Designing a minibinder for a hemerythrin-like protein

How does a small protein grip a surface that is part grease and part charge? The site on this hemerythrin-like domain-containing protein from Gammaproteobacteria is built from helices that display methionines, leucines and tyrosines beside acidic and basic side chains. A binder must cover the nonpolar patches without stranding charges away from water.

The target sequence is: MSQLIQDFKSEHLQISDLLLQAREVGVGNQQGRDLILSAKKMLLAHLNKEDQYLYPVLREAAENDESLKSTLTDYALDMDKISYDVMAFFSLYETGENTTEHFQQDCNNIIKALSKRITKEEAVLYKTYDKIKGA

The starting binder, 91 residues long, is: MSRSELIRRIAEHAPRRFFARRTLEELARERPGEFRRFLEDLLRMLREEAPKFKPDQSFVVRVKAGEGALTFYQTREQAEEVIRDLERYLA

Folding the sequences together gives this model.
């Protein structure tokens, strides 16, 4: 397993853990808001690393692999939807001005959506990357 | 302002800025009518949404770009800068 994929898997665990901690403490206090901001920062950095270092390699391989090309298209459409939902969640809760009783449910929904995406990434895209790089 | 510079400024406000930049550059090159539609839609959505927020308050919009969509996340103040850039480019 390449260093890149090891780092990405570690980042997935850290982002998930920050969101779980925020769910536990709530956003009606500074600790919870700081956890939300940390999760946002880490997720944004993670997504941009994938776009810089993972997807160019996968897209090049897909030029001669229609199955991979179809998979990348599906994952891009899925990511567009998730990106909107996740950023809307962060916008809603990052300032602490909105401390509704819906936070727990909204946080659970985001954790569930991210977990589902992470499972697909690690099972398919990350394995494909390591296969291409001989790791 | 050049097309490439406009794309760079717009993509700064995407959570996935490198993906957004690549997507818009490809759209502009390969499907320029759809690229113009994307710019017009972004302008319309930012004009409609930005007034609902405080100057330093962030908000999201999602705009169709080719076969998919792009999400943008910006403060009202940042959105007003993008509106001016779009108005100048589309004029």
């Amino acid at each position: 397993m390449s260093q890149l994929i090891q780092d990405f898997k570690s980042e997935h665990l850290q982002i998930s853990d920050l969101l779980l901690q925020a769910r536990e403490v709530g956003v009606g206090n500074q600790q919870g808001r700081d956890l939300i901001l940390s999760a946002k920062k880490m997720l944004l950095a993670h997504l941009n690393k994938e776009d810089q270092y993972l997807y160019p390699v996968l897209r090049e391989a897909a030029e001669n692999d229609e199955s991979l090309k179809s998979t990348l298209t599906d994952y891009a459409l899925d990511m567009d939807k998730i990106s909107y939902d996740v950023m809307a969640f962060f916008s809603l809760y990052e300032t602490g001005e909105n401390t509704t009783e819906h936070f727990q449910q909204d946080c659970n929904n985001i954790i569930k959506a991210l977990s589902k995406r992470i499972t697909k990434e690690e099972a398919v895209l990350y394995k494909t990357y390591d296969k291409i790089k001989g790791a | 302002m050049s097309r490439s510079e406009l794309i760079r400024r717009i993509a700064e406000h995407a959570p996935r800025r490198f993906f957004a930049r690549r997507t818009l550059e490809e759209l502009a090159r390969e499907r320029p009518g759809e690229f113009r539609r994307f710019l017009e839609d972004l302008l319309r959505m930012l004009r409609e949404e930005a007034p609902k927020f405080k100057p330093d308050q962030s908000f999201v919009v999602r705009v169709k770009a080719g076969e998919g969509a792009l999400t943008f996340y910006q403060t009202r103040e940042q959105a007003e800068e993008v509106i001016r850039d779009l108005e100048r480019y589309l004029a």

All structures and binding effects here are computed predictions, not measurements. Each candidate adds mutations to the baseline, the best binder so far, and is judged against it. Mutated residues always belong to the binder, and the partners they touch to the target.

What affinity change is expected from R22Q+G68P+A69V? Helical R22 rests against the target's like-charged R59, while on the second strand G68 grazes L77 and D80, and A69 makes a backbone hydrogen bond to D80. A decrease is predicted. Q22 finds no steady partner, P68 and V69 merely brush D80, and binder R16 leaves L47. Relieving repulsion may not repay the lost packing and hydrogen bond.

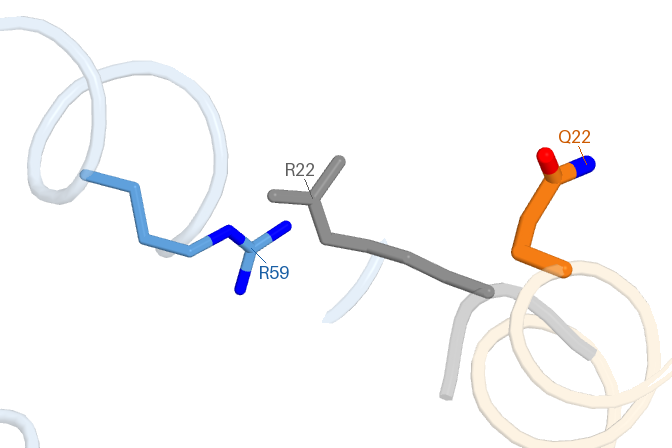
R22Q near target R59, with the old side chain gray, the new one orange and target residues blue. Each close-up shows one of several predicted models, with close polar atoms joined by dashes; some don't hold up in repeat predictions, and the text doesn't count them.

What is the impact of R16M+F53Y, both in loops? R16 packs against L47, D51 and M79 and forms a salt bridge with D51; F53 has no lasting partner. Predicted binding strength increases, and this becomes the baseline. M16 lies against M79, while Y53 stays off the target. Binder F18 gains a backbone hydrogen bond to D51, T71 gains one to D80, and F19 shifts onto A76, though backbone bonds to N48 disappear. A flexible, uncharged side chain plausibly suits M79, but the two mutations are not tested separately.

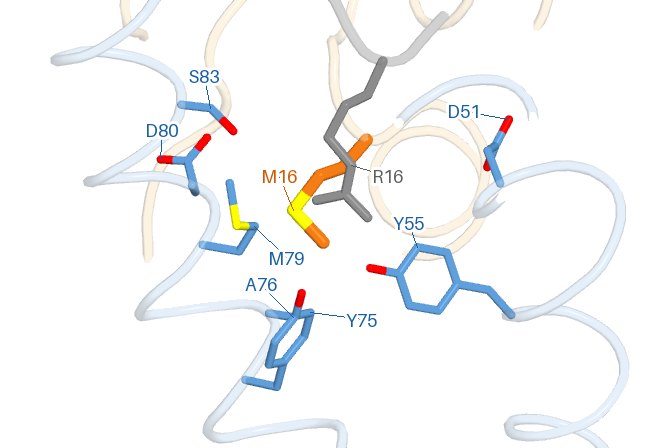
R16M among target D51, Y55, M79 and S83.

Does F19K+F59L loosen the hold? Helical F19 sits on A76, and F59, on the binder's first strand, skims S91. No, the modelled hold becomes firmer, and both mutations carry forward. K19 keeps A76 and adds a salt bridge to D80 and a backbone hydrogen bond to D51; L59 still only skims S91. The new charge pair may help, although binder R62 and T71 give up their own bonds to D80.

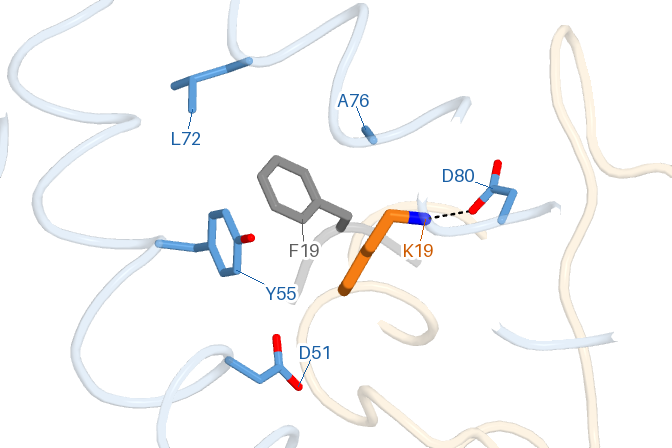
F19K with target D51, A76 and D80.

Is P15Y+A69N affinity-enhancing, affinity-reducing or neutral? Loop residue P15 lightly touches L44, L47, N48, S83 and M87, and A69 now just grazes D80. Strongly affinity-reducing, by prediction. Y15 packs widely, on L44, L47, M79, S83 and M87, and N69 changes little, but binder T71 loses Y84 and K19 loses A76. Filling one spot may unseat the neighbors.

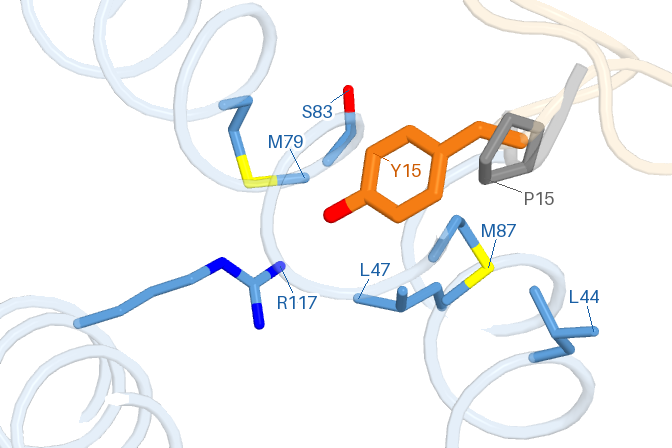
P15Y among target L44, L47, M79, S83 and M87.

Would F18L+R22D+A69K bind more strongly or more weakly? Helical F18 packs on D51 and Q52, its backbone bonded to D51; R22 leans on R59, and A69 grazes D80. More weakly, the model suggests. L18 preserves those contacts, but D22 never settles on R59 and K69 scarcely reaches D80, while binder M16 slips off M79. Opposite charges probably offer little unless they actually meet.

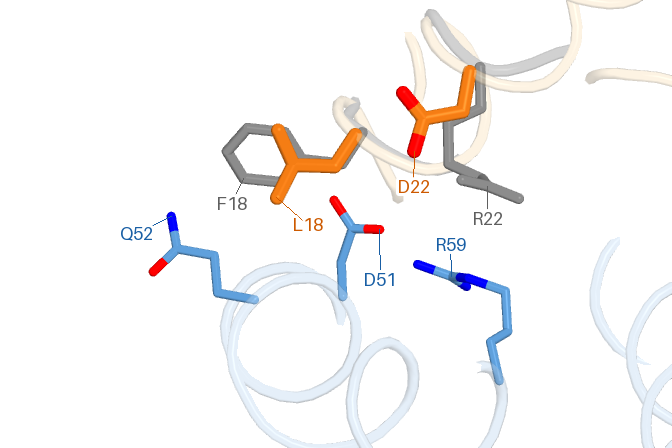
F18L and R22D beside target D51, Q52 and R59.

Should we expect P15A+F18L to leave binding intact? P15 lightly touches the patch around L47 and M87, and F18 lies against D51 and Q52. Predicted binding changes much for the worse. A15 no longer reaches M87, and although L18 keeps its partners, binder M16 loses M79 and K19 loses A76. Proline's ring may be holding this loop in shape.

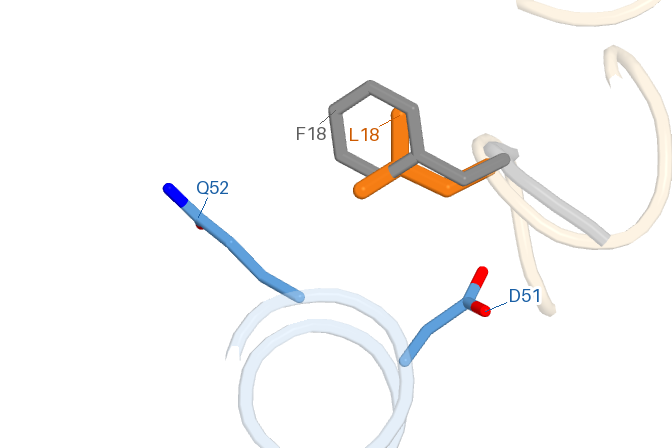
F18L next to target D51 and Q52.

What affinity change is expected from R17N+R62W+A69H? The backbone of helical R17 bonds to D51, R62 on the first strand lies along K81 and Y84, and A69 grazes D80. A large predicted decrease. W62 keeps that packing, and both it and H69 hydrogen-bond with D80. However, N17 detaches, binder F18 loses its bond to D51, and M16 leaves Y55 and M79. Gains on the strands seem not to cover these losses.

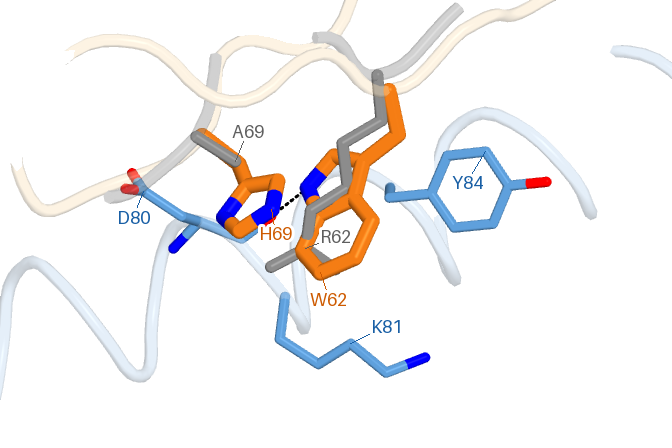
R62W and A69H with target D80, K81 and Y84.

How does R62E+Y73R affect binding? R62 covers K81 and Y84; Y73, on the second strand, hydrogen-bonds to K40 and E94 and packs on K40 and M87. Predicted strength falls sharply, with no reliable bound arrangement from which to read contacts. An acid near D80 and an arginine near K40 could each be repelled.

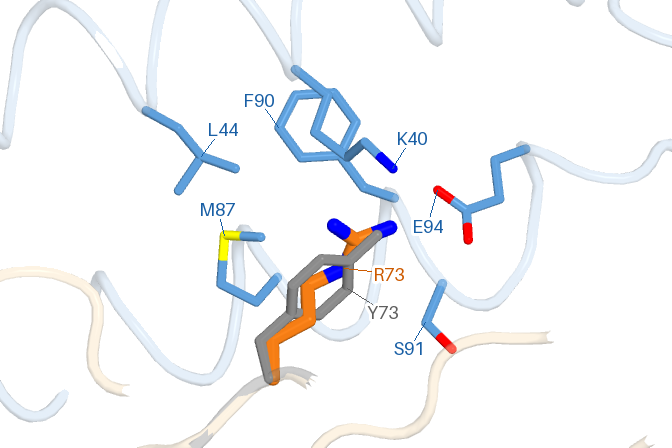
Y73R superimposed on the baseline's pose, near target K40, M87 and E94.

Does M16E+A69I weaken the grip? M16 nestles against D51, Y55 and M79, and A69 grazes D80. Yes, the computed grip is far weaker, and the binder cannot be placed with confidence. Burying a carboxylate beside D51 is a likely cost, though A69I may contribute.

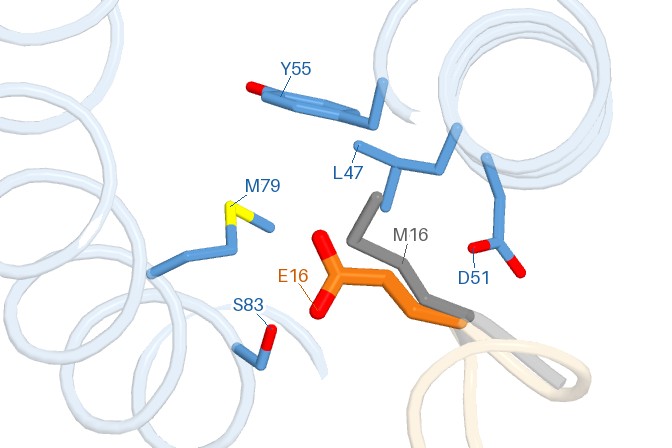
M16E overlaid on the baseline's pose, with target D51, Y55 and M79.

How should we classify K19F+L59F+V61T? K19 touches A76, bridges to D80 and bonds to D51 through its backbone; on the first strand, L59 skims S91 and V61 skims Y84. It is predicted to enhance affinity, and becomes the baseline. F19 packs on Y55 and A76, binder F18 gains Y55, and P15 settles onto S83 and M87, so broader nonpolar packing may be responsible. Yet two mutations simply undo F19K+F59L, leaving V61T as the only difference from the R16M+F53Y binder. T61 still only skims Y84, so its own contacts do not explain the gain.

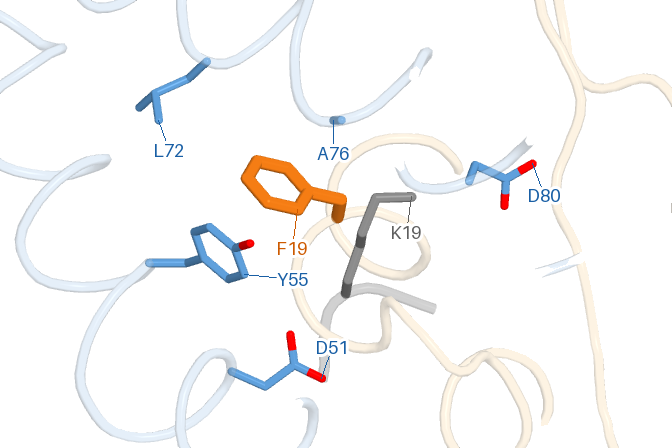
K19F with target Y55, A76 and D80.

Would M16D+R17P make a stronger or a weaker binder? M16 rests on Y55 and M79, and R17's backbone bonds to D51. Far weaker, it is predicted, with no trustworthy placement. Aspartate brings negative charge toward D51, and proline lacks the backbone NH that can donate a hydrogen bond; either could be costly.

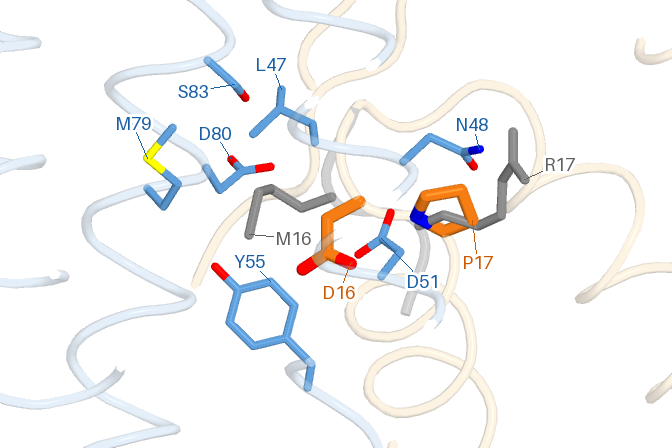
M16D and R17P set on the baseline's pose, near target D51, Y55 and M79.

Should F19R+A69G+Y73H preserve binding or change it? F19 packs on Y55 and A76, A69 grazes D80, and Y73 hydrogen-bonds to K40 while covering K40, L44 and M87. The predicted change is for the worse. R19 trades its packing for hydrogen bonds to D51 and A76, and G69's backbone bonds to D80. H73 loses L44 and the bond to K40. The new polar links apparently fail to replace aromatic coverage.

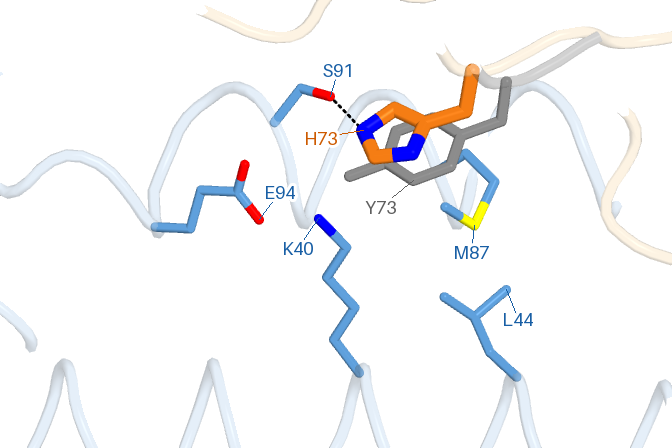
Y73H beside target K40, L44 and M87.

What affinity change is expected from P15I+S58Q? P15 sits on S83 and M87, and S58, on the first strand, brushes S91. A steep drop is predicted. I15 packs on L47 instead, Q58 has no steady partner, and binder F18 and F19 both leave Y55. Again, replacing proline may reshape the loop.

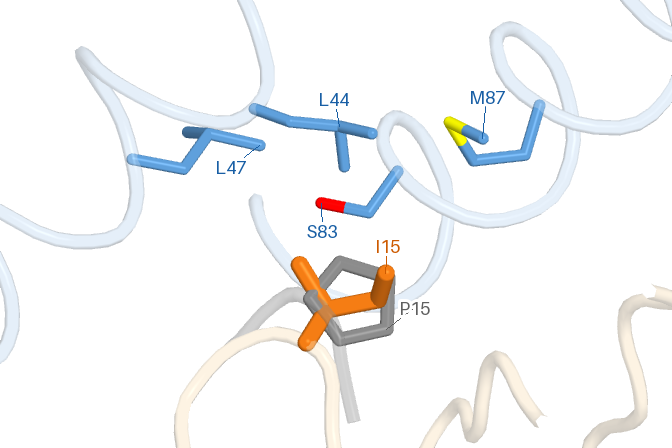
P15I among target L47, S83 and M87.

What does R17T+F18R+R22Y do to binding? R17 and F18 bond to D51 through their backbones, F18 spreads over D51, Y55, P56 and R59, and R22 leans on R59. Computed strength decreases greatly. The backbone bonds survive and Y22 keeps R59, but R18 packs only on D51, and binder F19 loses Y55. Uncovering that tyrosine is a plausible cause.

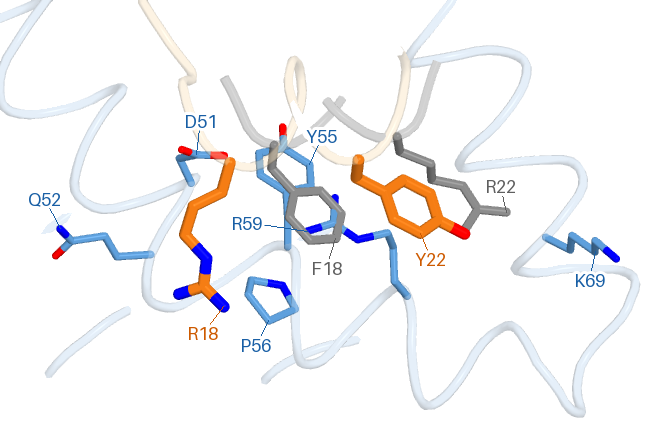
F18R and R22Y near target D51, Y55, P56 and R59.

Does F59L+R62A reduce the hold? Binder F59 skims S91, while R62 now forms a salt bridge with D80 and packs on K81 and Y84. Yes, the predicted hold is much reduced. L59 loses touch, A62 retains only Y84, and binder F18 leaves Y55 and P56. Since F59L featured in an earlier improvement, losing arginine's reach and charge is the likelier cause.

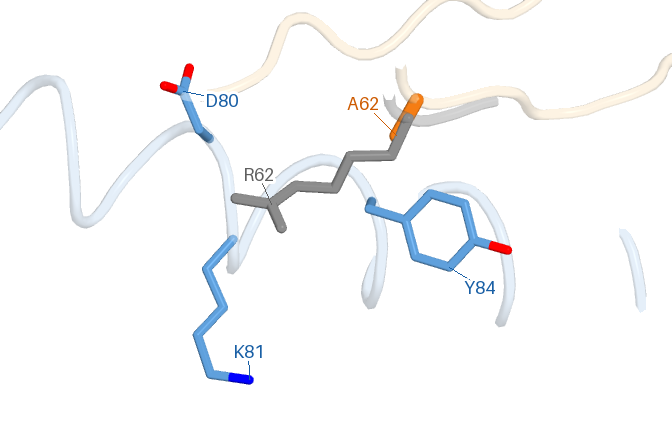
R62A with target D80, K81 and Y84.

Is M16I+A69M+Y73R enhancing, reducing or neutral? M16 contacts Y55 and M79, A69 grazes D80, and Y73 spans K40, L44 and M87. The prediction is strongly affinity-reducing, with no dependable pose. Branched isoleucine may fit less easily than methionine, but Y73R also appeared in an earlier candidate that could not be placed.

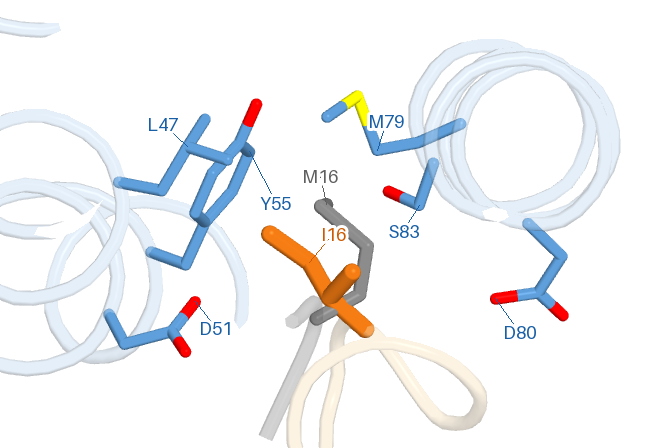
M16I near target D51, Y55 and M79.

Would F19Y+A69L bind more strongly or more weakly? F19 lies on Y55 and A76, and A69 grazes D80. Much more weakly, in the model. Y19 keeps A76 and gains a backbone bond to D51 but loses Y55, while binder F18 leaves Y55, P56 and R59. L69 gains nothing. The added hydroxyl or the bulkier leucine may disturb the aromatic cluster.

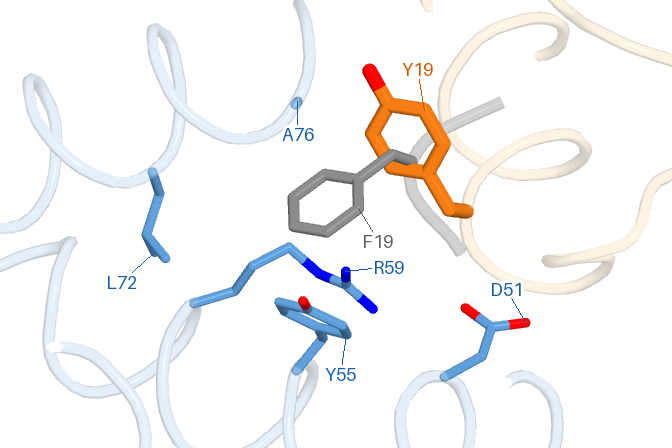
F19Y with target D51, Y55 and A76.

Should we expect M16Y+F18E to leave binding unchanged? M16 packs on Y55 and M79, and F18 covers D51, Y55, P56 and R59. Predicted binding worsens. Y16 keeps methionine's partners, adds L47 and D51, and hydrogen-bonds to E50, but E18 retains only its backbone bond to D51. Losing the ring at 18 may mask any benefit at 16.

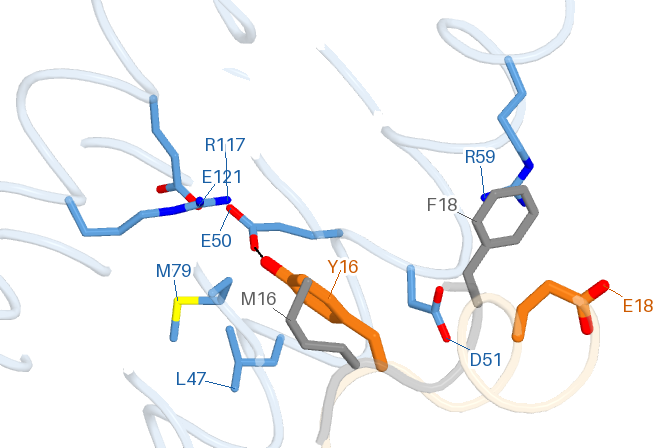
M16Y and F18E among target L47, E50, D51, R59 and M79.

What affinity change is expected from R62E+A69S? R62 pairs with D80 and packs on K81 and Y84, and A69 grazes D80. A large decrease is predicted. The binder docks differently, with E62 against H102 and near like-charged E101, and S69 at Q105 and N109. Reversing the charge facing D80 probably disfavors the original arrangement.

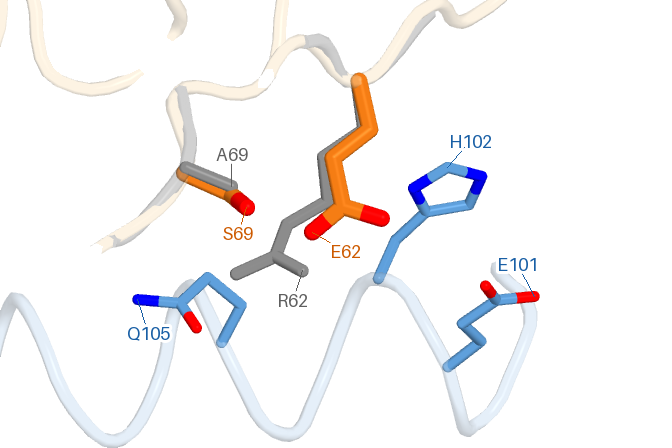
R62E and A69S near target E101, H102 and Q105, with the baseline binder overlaid on the new pose.

The best design overall carries R16M+F53Y+V61T. It is predicted to bind far better than the start, with a confidently modelled interface.

Its sequence is: MSRSELIRRIAEHAPMRFFARRTLEELARERPGEFRRFLEDLLRMLREEAPKYKPDQSFVTRVKAGEGALTFYQTREQAEEVIRDLERYLA

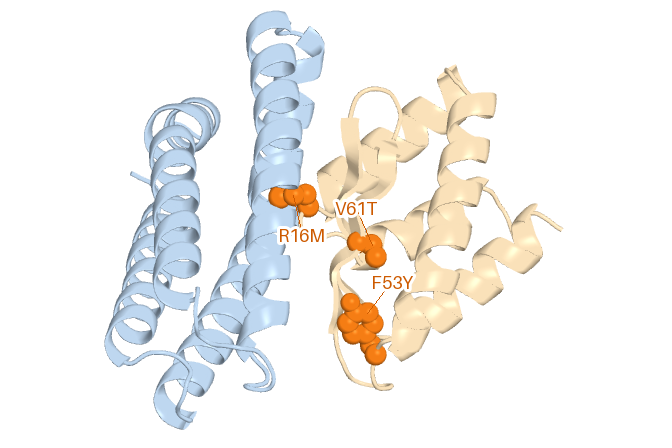
The final complex, with the target pale blue, the binder pale orange and side chains changed from the start as orange spheres.

What, then, does this target want? The predictions favor proline at binder position 15 against S83 and M87, and an uncharged, flexible side chain at 16 against Y55 and M79. They favor backbone hydrogen bonds from 17 and 18 to D51, and phenylalanines at 18 and 19 around Y55, though lysine is workable at 19. Along the strands, they favor nonpolar V60 on Y84, M87 and A88, arginine at 62 pairing with D80, T71 hydrogen-bonding to D80, and tyrosine at 73 bonding to K40 while covering L44 and M87.

The predictions disfavor acids at 16 and 62, arginine at 73, and replacements for P15 or F18. No candidate altering R22 or A69 improves on its baseline either. Because mutations arrive in groups, these are tendencies, but a new contact seldom appears to pay when it pulls neighboring residues off Y55, M79 or Y84.